How does a binder get a grip on a surface where oily rings sit right beside charged and polar groups? It has to cover the rings without stripping water from groups that then find no new partner. That is the problem at this site of helices and loops on the MAGE domain of mouse melanoma-associated antigen B16.

Here is the target: VDGKVDFLVNYMLYKYQVKEVMSMNDIMTLIVREDEDRFHEILMRASERMEMVFGLDVKEVDPINHCYALFIKLGLTYDGMRNDEYSFPKTGLLILILGVVFMKGNRATEEEIWEVLNPMGIYAGMTHFMFGDPRELITDEFVREQYLEYQPIANSDPIQYEYVWGLRAKAETSKMRVLEFVAKVHGSDPTVFLSQYEEA

Our binder is a nanobody, which starts as: DVQLVESGGGLVQAGGSLRLSCAASGFSFSEYYMYWGRQAPGKGREWVSGIFEVPGITAYAKSVKGRFTISRDNAKNTLYLQMNNLKPEDTALYYCARLSFGYGSYPYWGQGTQVTVSS

Predicted complex (target, then binder):
């Protein structure tokens, strides 16, 4: 069952790349096979991984023919996908970084970001199979896409820098929606973070 | 137990070729995304190439695209990496990995096989 969940995640990533819907019949035939009584469990667990890791929602878009498609979470318009090669959606990492910035008081240092990412196997200076160069992705691409801003910390000596939400993040999503995502990833209710919850 | 055993490494001159193999056991090989990574001296681990069983999609790091070819034989539970036109910067310990996409999941990888490319 765990192997079939991973297999379905791979299938979903492929269908997202090629912009095709997925039929229940194909999922049953190709992936679930002899475990048909576990179809809903396998679909639910794969959908949760798509949401939490890749920032994509799985929705039934044709209830008559039981077809599913993937949509970018939280109102964002970015997934970091490249047309000239196979790549993985970057939206889940983006939402996580936005959440870290919010939880750290609406700003986070690069060190604070890496403290969250390192336990997940994502390191500065190491190429990641899904995210490529994670430092370049966060410090260059997310800034270039206007989701983050890089600015000096007031009165720091020597001068140090921090990240804040960029204008595109503020325009496309909300602190409450990001907090709900972070709480789900952390395994907590958003209300556990009461001060941030009231701000959102 | 999950086991990944790499082989086919060695010393080769620049411009040469090697074919790496990874024998997999202890899991349903055809249901997993498989990839090759490498670790050069003094560097972190680098993703090199990956392959999905369905629909047979392959992906490559820019540094190896056009020179390396990943493939798999699900009947033999074996992952392959054909490396052509090798360069000294390809010198590294090459390992195969089984990946799971989820929180708290980490790649399972083998001991690796050494590839050394002389100039």
């Amino acid at each position: 069952v765990d192997g079939k969940v991973d297999f379905l995640v791979n299938y979903m990533l492929y269908k997202y790349q090629v912009k095709e819907v997925m039929s229940m019949n194909d999922i049953m035939t190709l992936i679930v096979r002899e475990d048909e009584d576990r179809f809903h469990e396998i679909l639910m667990r794969a959908s949760e991984r798509m949401e939490m890791v890749f920032g994509l929602d799985v929705k039934e878009v044709d209830p008559i023919n039981h077809c599913y498609a993937l949509f970018i979470k939280l109102g964002l318009t970015y997934d970091g996908m490249r047309n000239d090669e196979y790549s993985f959606p970057k939206t889940g990492l983006l939402i996580l970084i936005l959440g870290v910035v919010f939880m750290k008081g609406n700003r986070a240092t690069e060190e604070e970001i890496w403290e969250v990412l390192n336990p997940m196997g994502i390191y500065a200076g190491m190429t990641h199979f899904m995210f490529g160069d994670p430092r370049e992705l966060i410090t260059d691409e997310f800034v270039r896409e206007q989701y983050l801003e890089y600015q000096p910390i007031a009165n720091s000596d020597p001068i140090q820098y921090e990240y804040v939400w960029g204008l595109r993040a503020k325009a496309e999503t909300s602190k409450m929606r990001v907090l709900e995502f972070v709480a789900k990833v952390h395994g907590s209710d958003p209300t556990v973070f009461l001060s941030q919850y009231e701000e959102a | 137990d999950v086991q990944l055993v790499e082989s086919g490494g060695g010393l080769v001159q620049a411009g040469g070729s090697l074919r790496l193999s990874c024998a997999a056991s202890g899991f349903s090989f055809s249901e997993y995304y498989m990839y090759w990574g490498r670790q050069a001296p003094g560097k972190g681990r680098e993703w090199v190439s990956g392959i999905f069983e369905v629909p047979g999609i392959t992906a490559y790091a820019k540094s190896v695209k056009g020179r390396f070819t990943i493939s798999r034989d699900n009947a033999k539970n074996t992952l392959y990496l054909q490396m052509n036109n090798l360069k000294p910067e390809d010198t590294a310990l090459y390992y195969c990995a089984r990946l799971s996409f989820g929180y708290g999941s980490y790649p399972y990888w083998g001991q690796g096989t050494q590839v050394t490319v002389s100039s």

Numbering runs sequentially along each chain, with no antibody scheme. Every structure and every change in binding is a computed prediction, and none is measured. Each trial is compared with the working design, the best so far. At the outset that is the starting nanobody, which cannot be placed on the target with confidence.

Trial 1 makes V54L in CDR2, with L99Y and G102W in CDR3, and predicted binding is essentially unchanged. All three replacements add bulk, yet the binder's placement stays uncertain.

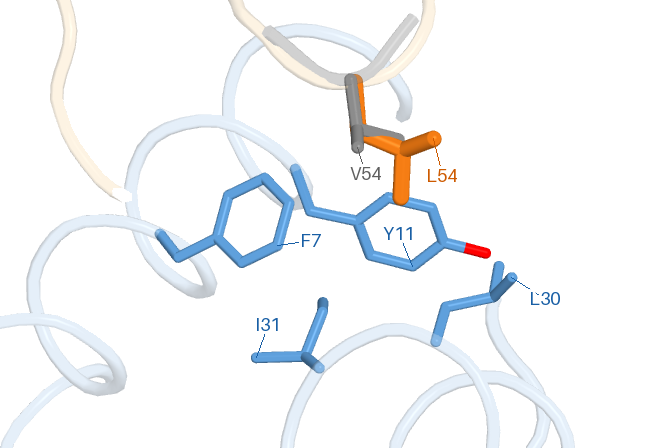
V54L with target Phe7, Tyr11, Leu30 and Ile31; close-ups show the old side chain in gray, the new in orange and target residues in blue. Dashes in these pictures mark polar contacts in a single prediction; some don't hold up in repeat predictions, and the text doesn't count them.

Trial 2 combines S100R and F101D, which are predicted to impair binding. CDR3 gains two charges and loses a ring, but we have no reliable contacts to say which matters.

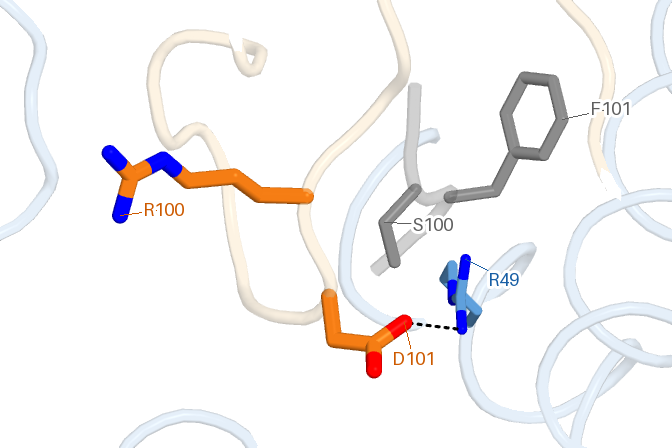
S100R and F101D with target Arg49, the old binder overlaid on the new pose.

With P55G and Y106F in trial 3, predicted binding is weaker. Glycine frees the CDR2 backbone and phenylalanine removes a CDR3 hydroxyl; their roles at the interface are unresolved.

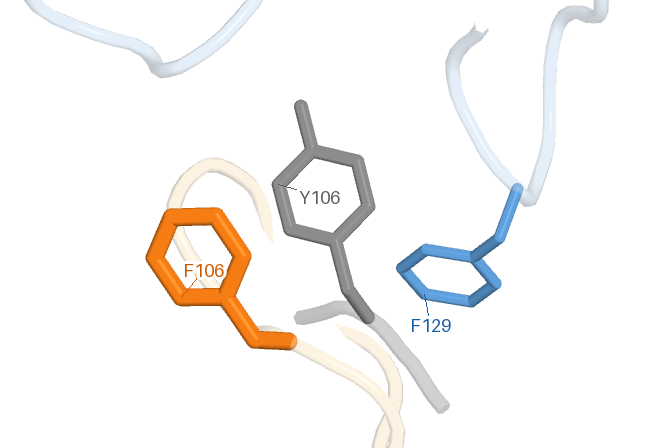
Y106F with target Phe129, the old binder overlaid on the new pose.

Trial 4 brings E31M, F52Y and L99Y, one in each CDR, and is predicted to impair binding. Removing a charge and introducing two phenols produces no settled complex.

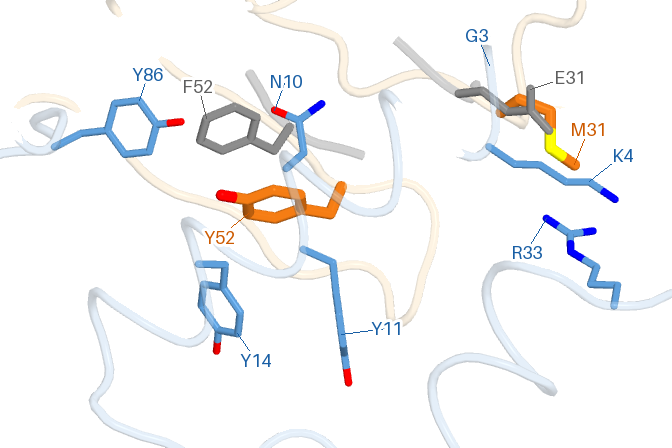
E31M and F52Y with target residues including Lys4, Asn10, Tyr11 and Tyr86.

In trial 5, L99V, S100D and Y106S leave predicted binding about level. CDR3 becomes less bulky and more acidic, still without a dependable position on the target.

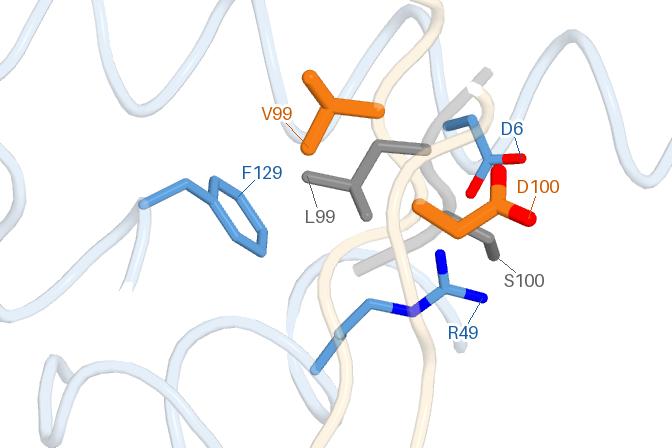
L99V and S100D with target Asp6, Arg49 and Phe129.

Trial 6 tries E31F, V54S and T58R, and predicted binding is weaker. CDR1 gains a ring while CDR2 turns more polar, but the model is too uncertain to explain the loss.

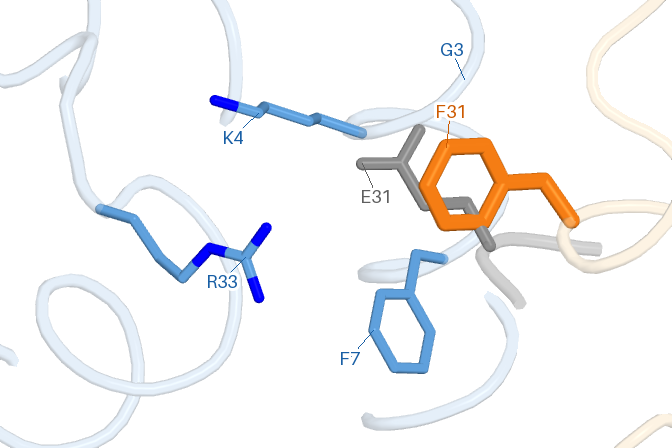
E31F with target Gly3, Lys4, Phe7 and Arg33.

Y33F, P55G and S100D, in trial 7, make little difference to predicted binding. Contacts remain unclear, although aspartate at binder position 100 has now appeared in two neutral combinations.

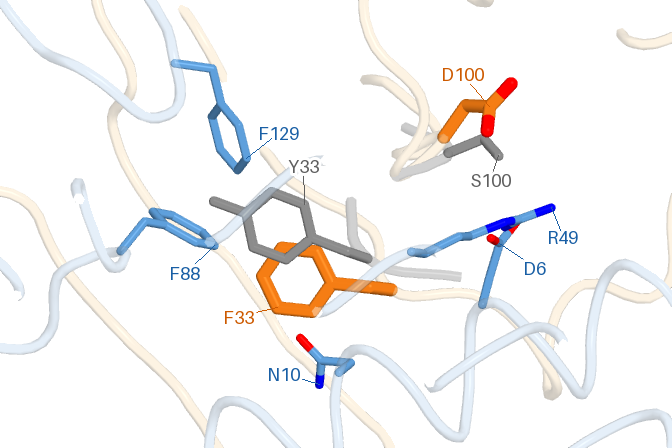
Y33F and S100D with target Asp6, Asn10, Arg49, Phe88 and Phe129.

Trial 8 pairs V54T with G102D and is predicted to impair binding. Both add polar groups, which are costly to bury unpaired, but we cannot tell whether they are buried here.

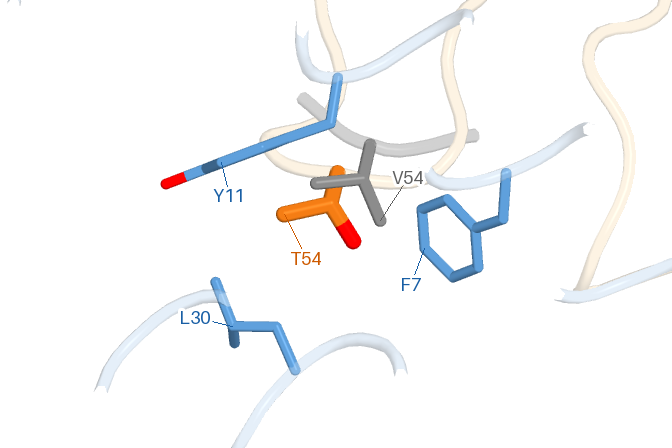
V54T with target Phe7, Tyr11 and Leu30.

Trial 9 makes E31I, F52W and Y103I, and predicted binding is weaker. A larger ring in CDR2 and isoleucines in the other two loops yield no trustworthy contacts. Nothing has been carried forward so far.

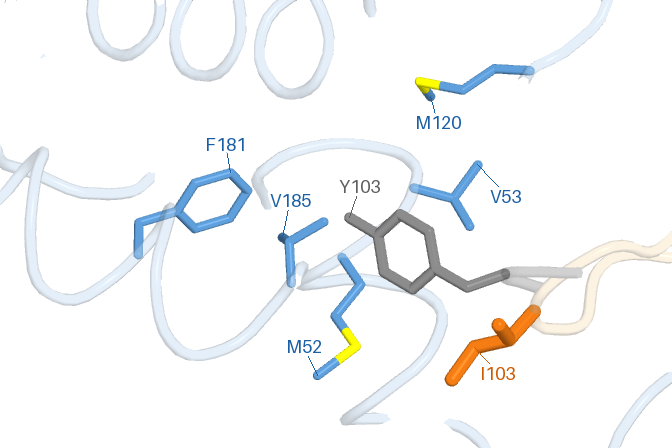
Y103I with target Met52, Val53, Met120, Phe181 and Val185.

With F52L, L99V and P107V in trial 10, predicted binding is stronger. We now have a complex we can read. The binder's Leu52, in CDR2, rests against Phe7, Asn10 and Tyr11 on a target helix, while Val99 and Val107 in CDR3 both meet target Phe129. Smaller hydrophobic side chains at 52 and 99 may fit these rings more easily, and losing proline gives position 107 a backbone NH. We cannot separate their effects, and all three enter the working design.

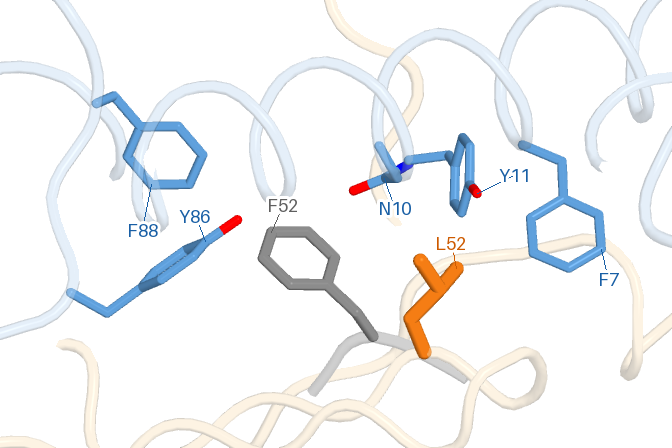
F52L with target Phe7, Asn10, Tyr11, Tyr86 and Phe88.

Trial 11 introduces Y32H, Y33H and Y103V, which are predicted to impair binding. In the working design, Tyr32 of CDR1 touches target Gly3 and Asp6, and its neighbor Tyr33 touches target Asn10. The binder's Tyr103 hydrogen-bonds to the target backbone and lies among target Val53, Met120, Ile122 and Phe131. With the replacements, the placement becomes uncertain again, perhaps because smaller side chains cannot supply tyrosine's mix of broad surface and polar reach.

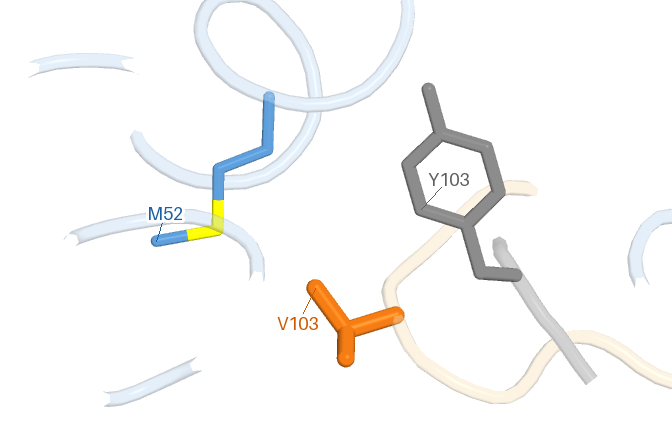
Y103V with target Met52, the old binder overlaid on the new pose.

In trial 12, CDR1 receives E31Y, Y32R and Y35K, and predicted binding is weaker. Beforehand, the binder's Glu31 lies against target Lys4 and Phe7, Tyr32 against target Gly3 and Asp6, and Tyr35 against target Phe129. Afterward there is no reliable arrangement. Lysine may be a poor substitute for a ring beside that phenylalanine, though any of the three could be responsible. The working design stands.

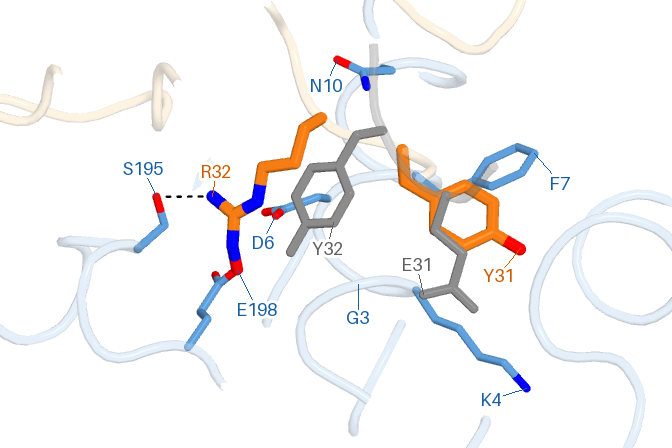
E31Y and Y32R with target residues including Gly3, Lys4, Asp6 and Phe7.

Trial 13, E31I with V54F, is predicted to improve binding slightly. Binder position 31 gives up target Lys4, keeps Phe7 and gains Gly3, while its backbone hydrogen-bonds to target Asn10. At binder position 54, valine touches target Phe7 and Leu30, whereas phenylalanine meets Phe7 and Tyr11, plausibly a good match of ring to rings. Nearby, the binder's Tyr33 trades target Asn10 for Phe88, and its Tyr32 and Leu52 lose target Gly3 and Phe7, respectively. Those losses may limit the gain. Both replacements are kept.

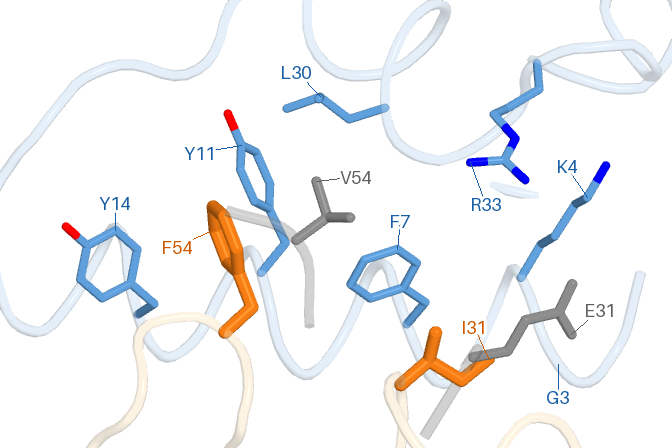
E31I and V54F with target residues including Gly3, Lys4, Phe7, Tyr11 and Leu30.

Trial 14 restores two starting residues through I31E and L52F, and predicted binding is about the same. The binder's Glu31 forms salt bridges with target Lys4 and Arg33 but lacks the backbone bond to Asn10. Its Phe52 reaches target Tyr86 and Phe88 as well as Asn10, while its Val107 loses target Phe129. New contacts need not bring a net gain, and this result cautions us against crediting E31I or F52L alone for the earlier advances. The working design keeps Ile31 and Leu52.

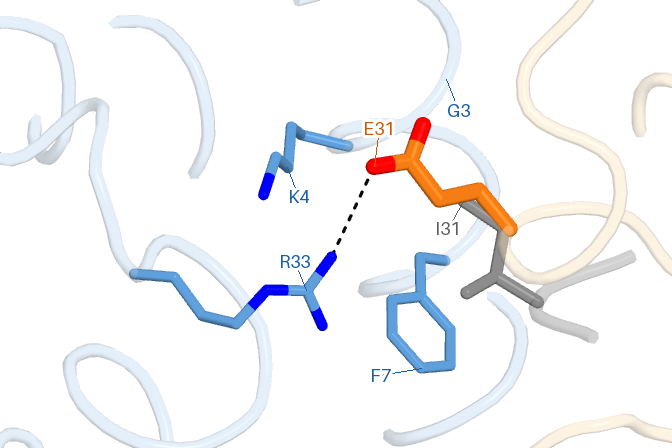
I31E with target Gly3, Lys4, Phe7 and Arg33.

Trial 15 is a single replacement in CDR3, G102L, and predicted binding is stronger. Glycine only grazes target Val53 and Met130; leucine settles against target Asp2 and Val5 as the binder shifts. Next door, the binder's Phe101 gains a backbone hydrogen bond to target Asp6 and loses contact with Leu13. Here one replacement earns the credit, probably through both added nonpolar surface and the repositioning. Leu52 and the other earlier changes are now joined by Leu102.

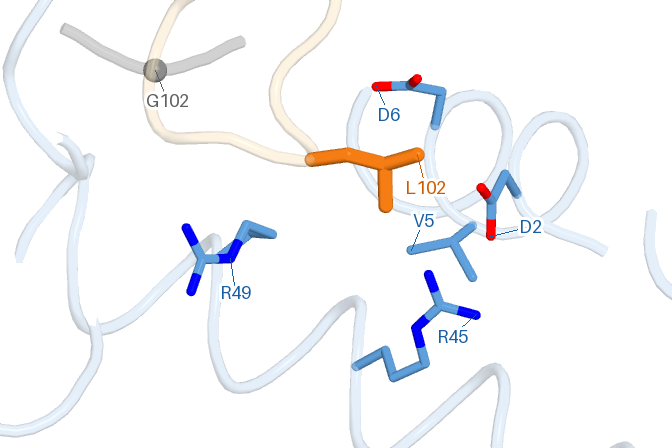
G102L with target Asp2, Val5, Asp6, Arg45 and Arg49, the old binder overlaid on the new pose.

With Y33E, P55W and L102D in trial 16, predicted binding is far weaker. Binder position 33 abandons target Phe88 and Phe129 for a hydrogen bond to Asn10. The new Trp55 extends proline's contact with target Tyr14 to Gln17 and Tyr86. The new Asp102 leaves target Asp2 and Val5 and only brushes Arg49, Val53 and Met130.

The binder moves, gaining some hydrogen bonds, but its framework Trp47 loses a backbone bond to target Thr127 and contact with Phe129, and its Ile57 loses target Tyr86. A plausible reading is that carboxylates suit neither the target's aromatic patch nor its acidic helix end. None of these replacements is kept.

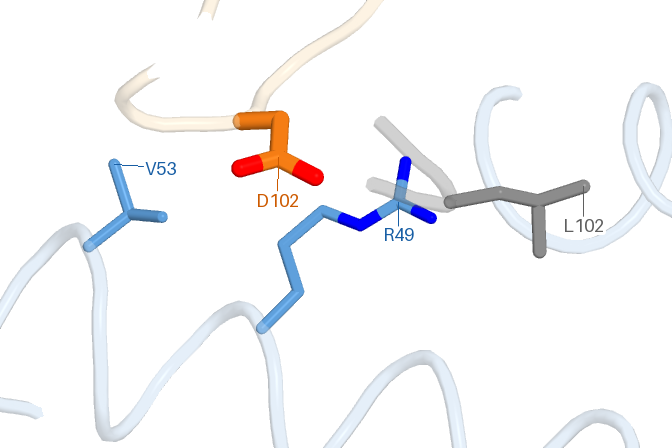
L102D with target Arg49 and Val53, the old binder overlaid on the new pose.

Trial 17 makes S30N, E53P and A59N, and is predicted to improve binding greatly. The old Ser30 and Glu53 have no consistent target partner, and Ala59 only skims target Tyr86. Now Asn30 in CDR1 lightly touches target Phe7, and Pro53 in CDR2 sits against target Asn10. Asn59, also in CDR2, lies on target Tyr86 and hydrogen-bonds to its backbone, while the binder's Thr58 pairs with that same residue backbone to backbone.

The binder's Leu52 also takes over target Tyr14 from Pro55, and its Phe54 gains target Asn10. Proline may stiffen CDR2 while asparagine fastens it to the target loop, but the replacements arrive together and share the credit. All three are kept.

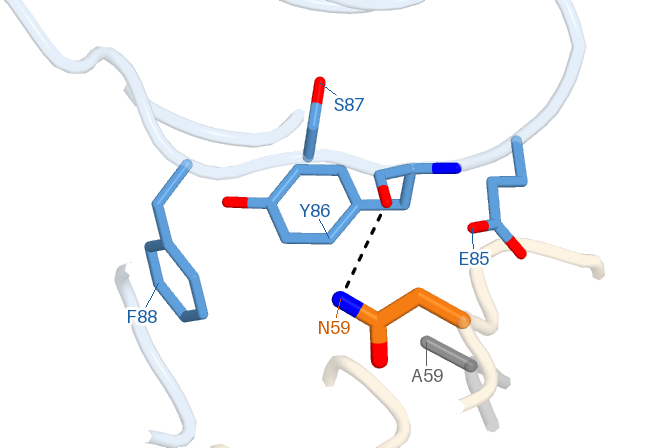
A59N with target Glu85, Tyr86, Ser87 and Phe88.

That gives us the best design overall, carrying S30N, E31I, F52L, E53P, V54F, A59N, L99V, G102L and P107V. Its interface is modelled with confidence, and its predicted binding is far stronger than at the start.

Its sequence is: DVQLVESGGGLVQAGGSLRLSCAASGFSFNIYYMYWGRQAPGKGREWVSGILPFPGITNYAKSVKGRFTISRDNAKNTLYLQMNNLKPEDTALYYCARVSFLYGSYVYWGQGTQVTVSS

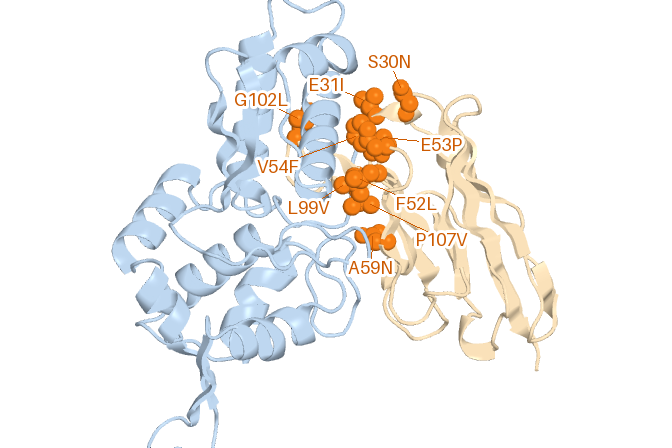
The final complex, with the target pale blue, the binder pale orange and side chains that differ from the start as orange spheres.

So what does this target want? The predictions favor nonpolar and aromatic cover for its helix: binder Ile31 and Phe54 over target Phe7, binder Leu52 and Pro53 at target Asn10, and binder Leu102 beside target Val5. Only Leu102 is tested alone, and positions 31 and 52 also accept glutamate and phenylalanine as a pair. Around target Phe129, the favored design gathers its Tyr33, Tyr35, Trp47 and Phe101, with a compact Val99.

The predictions also favor polar groups with definite partners. Binder Asn59 and the Thr58 backbone hold the backbone of target Tyr86, and the binder's Val107 backbone pairs with target Gln196. Binder Ser100 and Tyr103 hydrogen-bond to target Asp6 and Asp2, while framework Lys62 and Lys65 form salt bridges with target Glu136 and Glu85, respectively.

What they disfavor, on the evidence of combined replacements, is aspartate at binder positions 101 and 102, charged residues in place of the CDR1 tyrosines, and aliphatic residues in place of Tyr103.